# A minibinder against Damage response protein 1

The starting design is a 94-residue minibinder that lays a β-sheet and an adjoining loop against Damage response protein 1 from Golovinomyces cichoracearum.

Target sequence: MSLLERASHLKPASPPSIPAAPIPTVFRTFTPPALLPFNGQNDMPVFLAVRGKVYDVSVGRSFYGPGGPYENFAGRDASRGLAKGSFDVEMLTKDLEGPLDTLDDLNAEELESLQGWEDKFNEKYLVVGKLISVKQEQEQKNEKPKA

Starting binder: MEIRVYEEDLNPEDPPEVIEAKIIEIELYKDGELKEVIRVSYLTRKRNGETDIVVRVRISGGGIDKVVYLRSREELERLVEEILEKAVEEVERQ

Modelled complex:
């Protein structure tokens, strides 16, 4: 049997692999300034944060990216705006170096709305990290031993 | 003056409160040259048992990026007509 016959026999459609070890998810921390560039400009992916989780919403770019109706939240903590159904600039953190929005003033209806968004995002999008304040990032650096 | 209109219906399965979503892009040409791009996106939403329409308007070159809350499709149509009429007047002045 020739090598050509063996080669043609060896090219059936690959069967679906049994589950391989998953590709490691790179889980990052993001400060608000570090999150901001992930806004879909300059071929950047679109990330946004909901209740402290950073989601890669790039497959939903038509909604969340440049020119989309939710573009306001690209690269931002979207929690307050989504909870209140508001696109007002006051929904966004003004001081990116300051504390995170605690959301402690949200009422039950707003929390339920925000939960619906979080549930949908958990279903459809990859969580790529956690939102932390600049102060929290500095505290984490102070806890790590020097080499 | 030539006006080109492109429309894209967005699949509303993603946002939990959205019934309909659409992007409309309007291009204004004068003497064969593109002078203005108007991008209108809107969401028809149901929140707290009420239906509204949220419209985002972006006009190229002017830095205009505006969100308007409307209650009806008739208001949406009037808004889009108003934006287009003003943009045509501005382009004709150029």
């Amino acid at each position: 049997m020739s090598l050509l016959e063996r080669a043609s026999h060896l090219k059936p459609a690959s069967p679906p692999s049994i589950p391989a070890a998953p590709i490691p998810t790179v889980f990052r921390t993001f400060t608000p300034p570090a999150l901001l560039p992930f806004n879909g400009q300059n071929d950047m992916p679109v990330f946004l944060a909901v209740r402290g989780k950073v989601y890669d919403v790039s497959v939903g770019r038509s909604f969340y990216g440049p020119g989309g109706p939710y573009e306001n939240f690209a690269g931002r903590d979207a929690s307050r705006g989504l909870a209140k159904g508001s696109f007002d600039v006051e929904m966004l953190t003004k001081d990116l170096e300051g504390p995170l929005d605690t959301l402690d003033d949200l009422n039950a209806e707003e929390l339920e709305s925000l939960q619906g968004w979080e549930d949908k995002f958990n279903e459809k999008y990859l969580v790529v990290g956690k939102l932390i304040s600049v102060k929290q990032e500095q505290e984490q650096k102070n806890e790590k031993p020097k080499a | 003056m030539e006006i080109r209109v492109y429309e894209e219906d967005l699949n509303p399965e993603d946002p939990p409160e959205v019934i309909e979503a659409k992007i409309i892009e309007i291009e204004l040409y004068k003497d064969g040259e593109l002078k203005e791009v108007i991008r209108v996106s809107y969401l028809t939403r149901k929140r707290n048992g009420e239906t509204d329409i949220v419209v985002r308007v972006r006009i190229s070159g002017g830095g205009i990026d505006k969100v308007v809350y409307l209650r009806s499709r008739e208001e949406l149509e009037r808004l889009v007509e108003e934006i287009l009429e003003k943009a045509v007047e501005e382009v004709e002045r150029q």

The binder's loop lies against an aromatic patch formed by target Phe63, Tyr70 and Trp117. Its third to fifth strands cover the target stretches from Gly67 to Asn72 and from Ala83 to Phe87. All structures and binding outcomes here come from computational prediction, and none from an assay.

Each mutant is compared with the reference, the best design up to that point. Changes always refer to the binder.

## The strands of the sheet

What does p.Ile23Pro do in the second strand? Predicted affinity falls sharply, and the model cannot place the binder reliably. Ile23 only grazes target Ser62 and Gly67, so lost contact explains little. Proline lacks a backbone NH and may disrupt the strand, or the fold may need isoleucine's hydrophobic bulk.

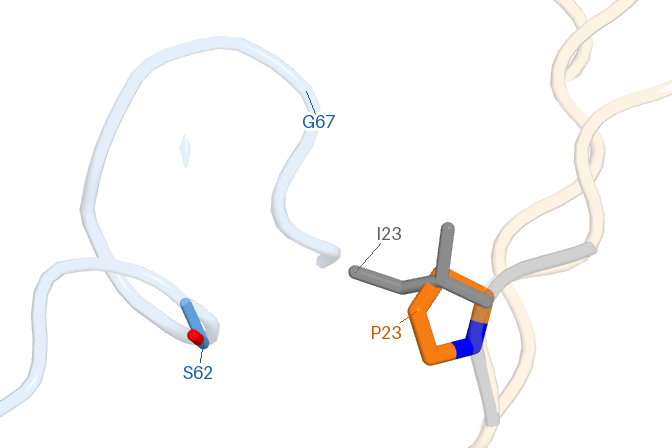
The p.Ile23Pro change near target Ser62 and Gly67, with the old side chain gray, the new one orange and target residues blue. Throughout, dashed lines are the polar contacts of just the one model drawn; the discussion ignores those that don't recur across predictions.

How does p.Arg45Ser, in the third strand, fare? It brings a large fall in predicted affinity and leaves the pose uncertain. Arg45 donates a hydrogen bond to the backbone of target Gly85, which serine is probably too short to reach.

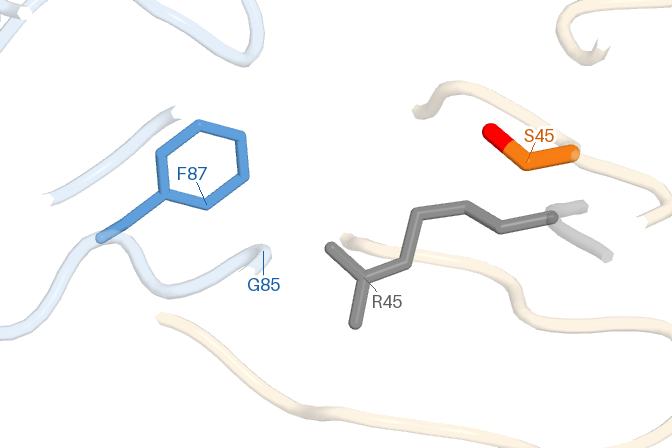
The p.Arg45Ser change with target Gly85 and Phe87.

What follows from p.Arg47Asp, further along that strand? Predicted affinity falls steeply. Arg47 hydrogen-bonds to the backbone of target Ala83 and Lys84 and rests against Gly85, whereas Asp47 makes no lasting contact. A short, negative side chain is presumably a poor partner for backbone carbonyls.

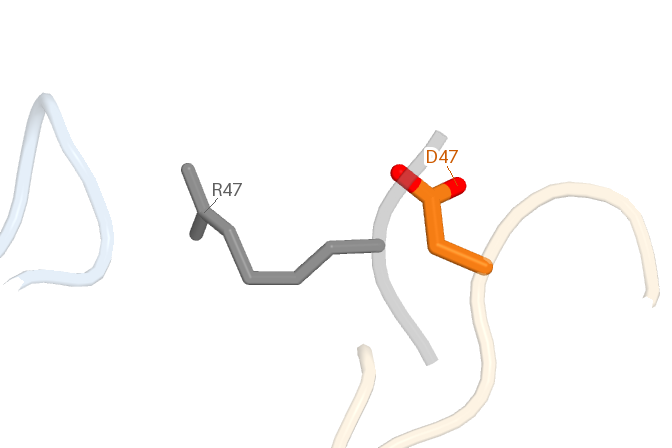
The p.Arg47Asp change, with no target residue close enough to draw.

What is the effect of p.Arg58His in the fourth strand? Predicted affinity rises, and this mutant becomes the reference. A salt bridge to target Glu71 gives way to a hydrogen bond with the same residue. Binder Arg56 already pairs with Glu71, so a compact neighbor may fit better than another arginine, though the contacts alone do not explain the gain.

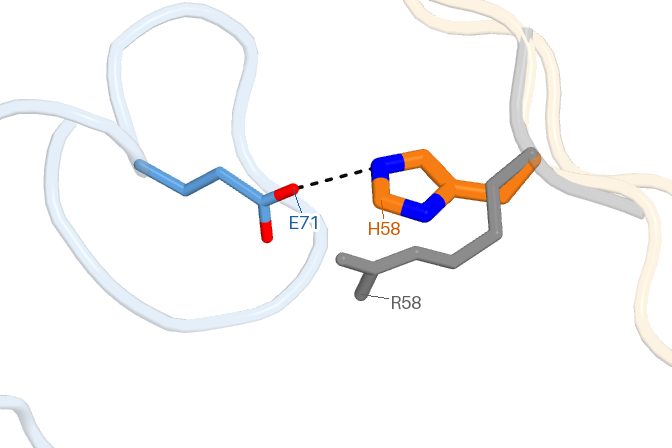
The p.Arg58His change with target Glu71.

Does p.Glu25Leu, in the second strand, make a difference? Predicted affinity holds about level, and the change is not kept. Neither side chain maintains contact with the target. Binder Arg47 picks up contacts with target Ala83 and Gly85, without evident benefit.

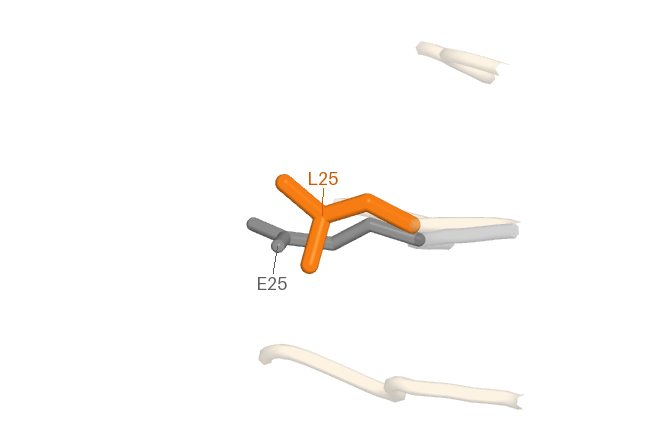
The p.Glu25Leu change, with no target residue within drawing distance.

## The loop and its neighboring strands

What happens with p.Pro15Val in the loop? Predicted affinity rises, so Val15 joins His58 in the reference. Like proline, valine nestles against target Phe63, Tyr70 and Trp117. Around it, binder Asp14 gains a salt bridge to target Lys120 while giving up Phe63 and Tyr125. Binder Glu17 gains a hydrogen bond to target Ser113, and binder Val18 reaches target Tyr70. Valine may preserve the hydrophobic fit while freeing the loop to settle.

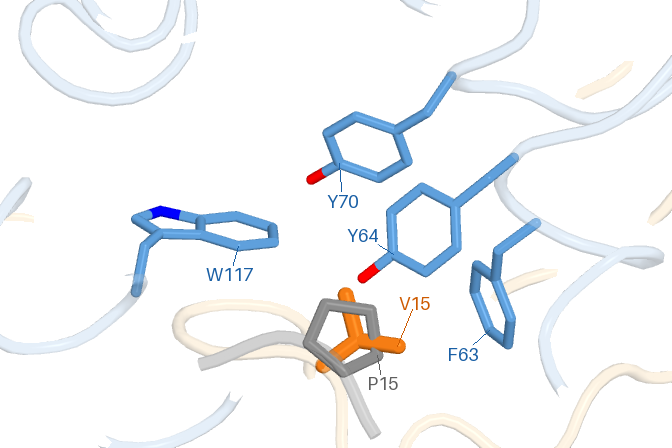
The p.Pro15Val change with target Phe63, Tyr64, Tyr70 and Trp117.

How does p.Pro16Tyr/p.Glu25Leu/p.Tyr69Leu, spanning the loop and two strands, compare? Predicted affinity falls far below the reference, with no dependable pose. In the reference, Pro16 lies against target Trp117 and Lys120, Glu25 is out of contact, and binder Tyr69 hydrogen-bonds to the backbone of target Phe87. Leucine cannot supply that side-chain bond, but this mutant cannot show which change is responsible.

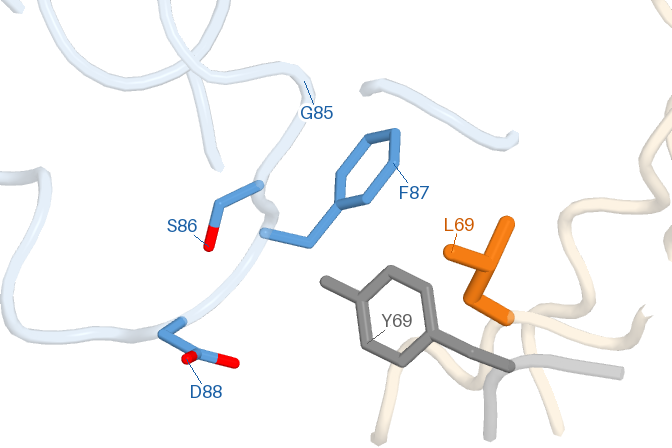
The p.Tyr69Leu change with target Gly85, Ser86, Phe87 and Asp88.

What does p.Glu25Leu do alone, now that Val15 is present? Predicted affinity is essentially unchanged, and the reference stands. Position 25 again stays clear of the target, which makes it an unlikely cause of the preceding fall.

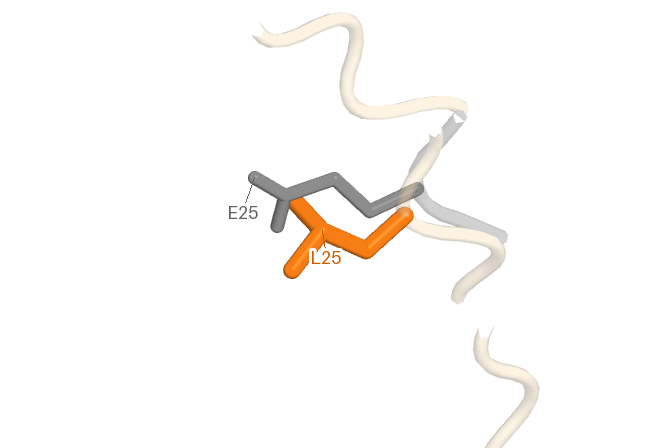
The p.Glu25Leu change, with no target residue near enough to show.

Where does p.Pro16Tyr/p.Glu25Leu/p.Ser41Ala leave the design? The fall in predicted affinity is large, and no convincing complex emerges. Ser41, in the third strand, only brushes target Pro69 in the reference. Suspicion turns to replacing Pro16, with its contacts to target Trp117 and Lys120, because both triple mutants share that change.

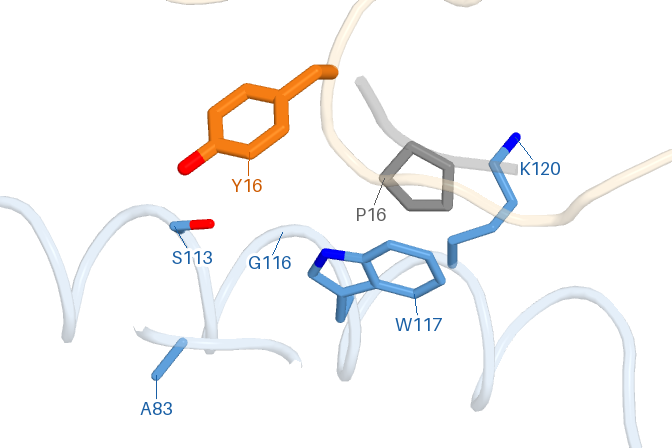
The p.Pro16Tyr change with target Ala83, Ser113, Gly116, Trp117 and Lys120.

And p.Pro16Tyr by itself? Predicted affinity falls heavily. The binder shifts, and Tyr16 merely skims target Ser113 instead of sitting against Trp117 and Lys120. The contacts that binder Asp14, Glu17 and Val18 gained alongside Val15 disappear. Tyrosine is probably too bulky here, or the loop needs proline's rigidity. This change could account for both triple mutants, so they say little about Leu69 or Ala41.

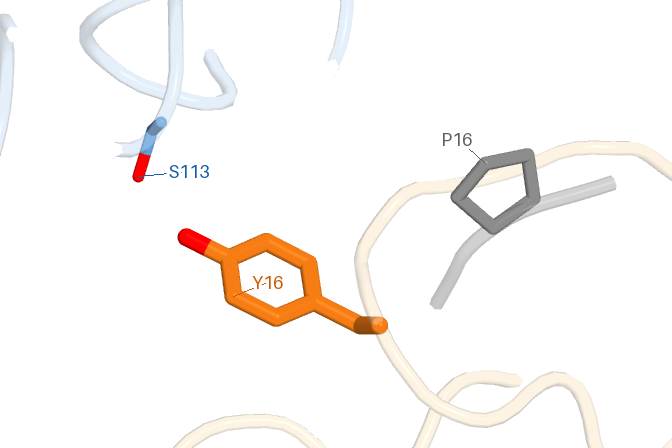
The p.Pro16Tyr change with target Ser113.

## The sheet face and the helix

What comes of p.Ser41Ala/p.Asp65Asn/p.Leu79Phe, in the third strand, fifth strand and helix? Predicted affinity rises, and all three changes enter the reference. Ala41 sits against target Pro69 more fully than serine did. Asn65 hydrogen-bonds to target Glu71, where Asp65 placed like charges together. Position 79 stays off the interface with either side chain.

Binder Arg39 and Arg56 also gain hydrogen bonds to the backbone of target Gly67 and Gly68, respectively, while binder Val18 and Arg47 lose some contact. Better nonpolar fit and relief of repulsion are both plausible causes, but no single change can take the credit.

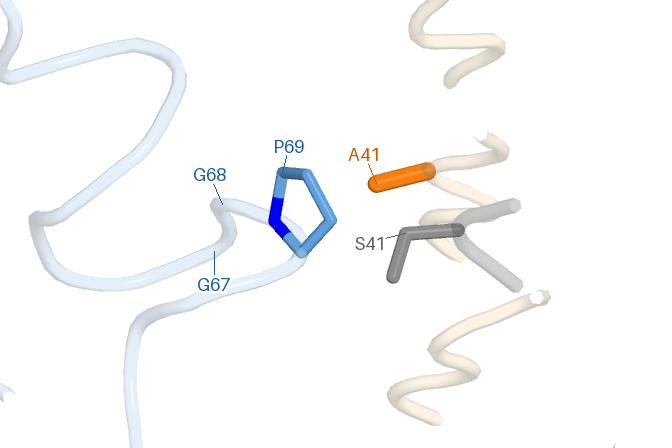
The p.Ser41Ala change with target Gly67, Gly68 and Pro69.

How does the sheet respond to p.Ile23Ser/p.Val54Ile/p.Arg56Asn? Predicted affinity falls drastically, and the binder's placement becomes unreliable. In the reference, Ile23 grazes target Ser62 and Val54 touches target Phe87. Arg56 forms a salt bridge with target Glu71 and hydrogen-bonds to Asn72 and the backbone of Gly68 and Pro69. Asparagine lacks the reach and charge for that network. Still, the changes are not separated, and replacing Ile23 was costly before.

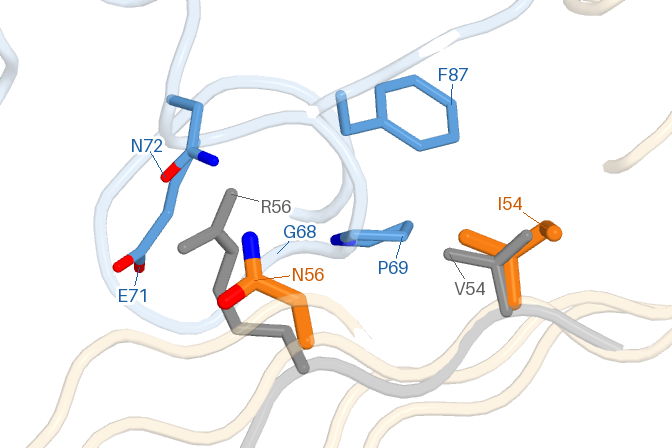
The p.Arg56Asn and p.Val54Ile changes with target Gly68, Pro69, Glu71, Asn72 and Phe87.

## The loop and the first strand

What does p.Pro12Gly do to the loop? Predicted affinity falls. Pro12 lightly touches target Phe63, and glycine loses that contact. The salt bridge to target Lys124 passes from binder Asp14 to Glu13, and Val15 loses target Tyr70. Glycine's flexibility may loosen a loop that proline helps to shape.

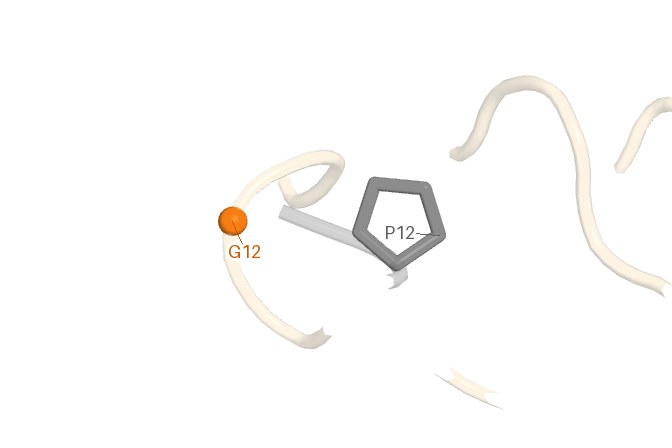
The p.Pro12Gly change, with no target residue in drawing range.

Does p.Glu7Val, in the first strand, move the prediction? Predicted affinity stays about the same, so the change is not carried forward. Glu7 has no lasting target contact, whereas Val7 touches target Ala7 and forms a backbone hydrogen bond with target Ala13. These contacts lie outside the main site and apparently add little.

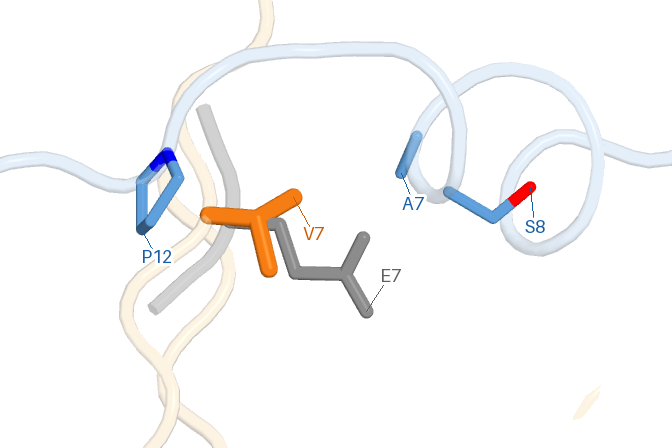
The p.Glu7Val change with target Ala7, Ser8 and Pro12.

What about p.Glu7Trp? There is no real shift in predicted affinity, and the reference is retained. Trp7 finds no stable partner on the target, and a regained contact between binder Arg47 and target Gly85 brings no clear advantage.

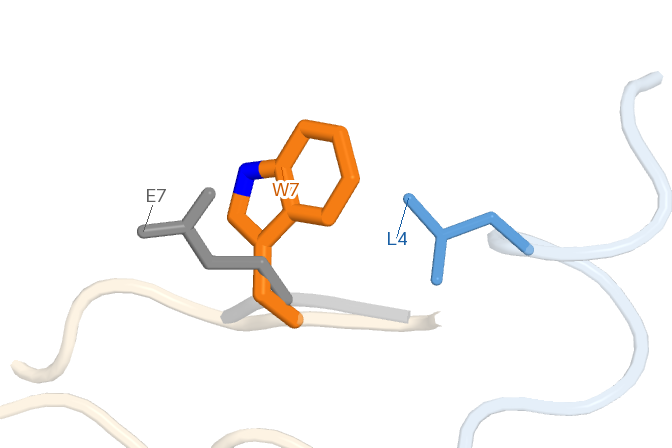
The p.Glu7Trp change with target Leu4.

## What the target wants from a binder

The best design overall carries p.Pro15Val/p.Ser41Ala/p.Arg58His/p.Asp65Asn/p.Leu79Phe. Its predicted affinity is far above that of the start, and its interface is modelled with confidence.

Final binder: MEIRVYEEDLNPEDVPEVIEAKIIEIELYKDGELKEVIRVAYLTRKRNGETDIVVRVHISGGGINKVVYLRSREELERFVEEILEKAVEEVERQ

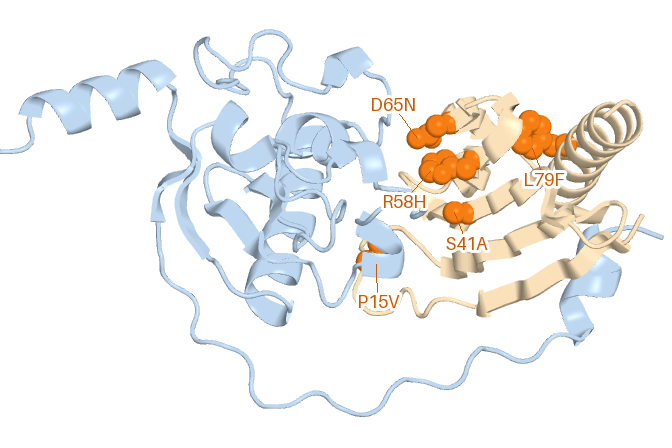
The whole final complex, with the target pale blue, the binder pale orange and side chains that differ from the start as orange spheres.

At the target's aromatic patch, the predictions favor compact hydrophobic side chains, binder Val15 and Pro16, in a loop that retains Pro12. Beside them, acidic Asp14 pairs with target Lys120 and Lys124.

On the sheet, they favor long hydrogen-bond donors, binder Arg45 and Arg47, toward the target backbone at Lys84 and Gly85. Around target Glu71, the favored arrangement is Arg56 with the polar partners His58 and Asn65. Binder Ala41 and Leu43 cover target Pro69, while binder Val54, Val67 and Tyr69 meet target Phe87. Of these, only His58 is tested on its own.

The predictions argue against tyrosine at binder position 16, glycine at 12, proline at 23, and short replacements for Arg45 or Arg47. An acid facing target Glu71 and the loss of Arg56 also look unfavorable, though that evidence comes from combined changes. Hydrophobic replacements at binder positions 7 and 25 offer no predicted gain.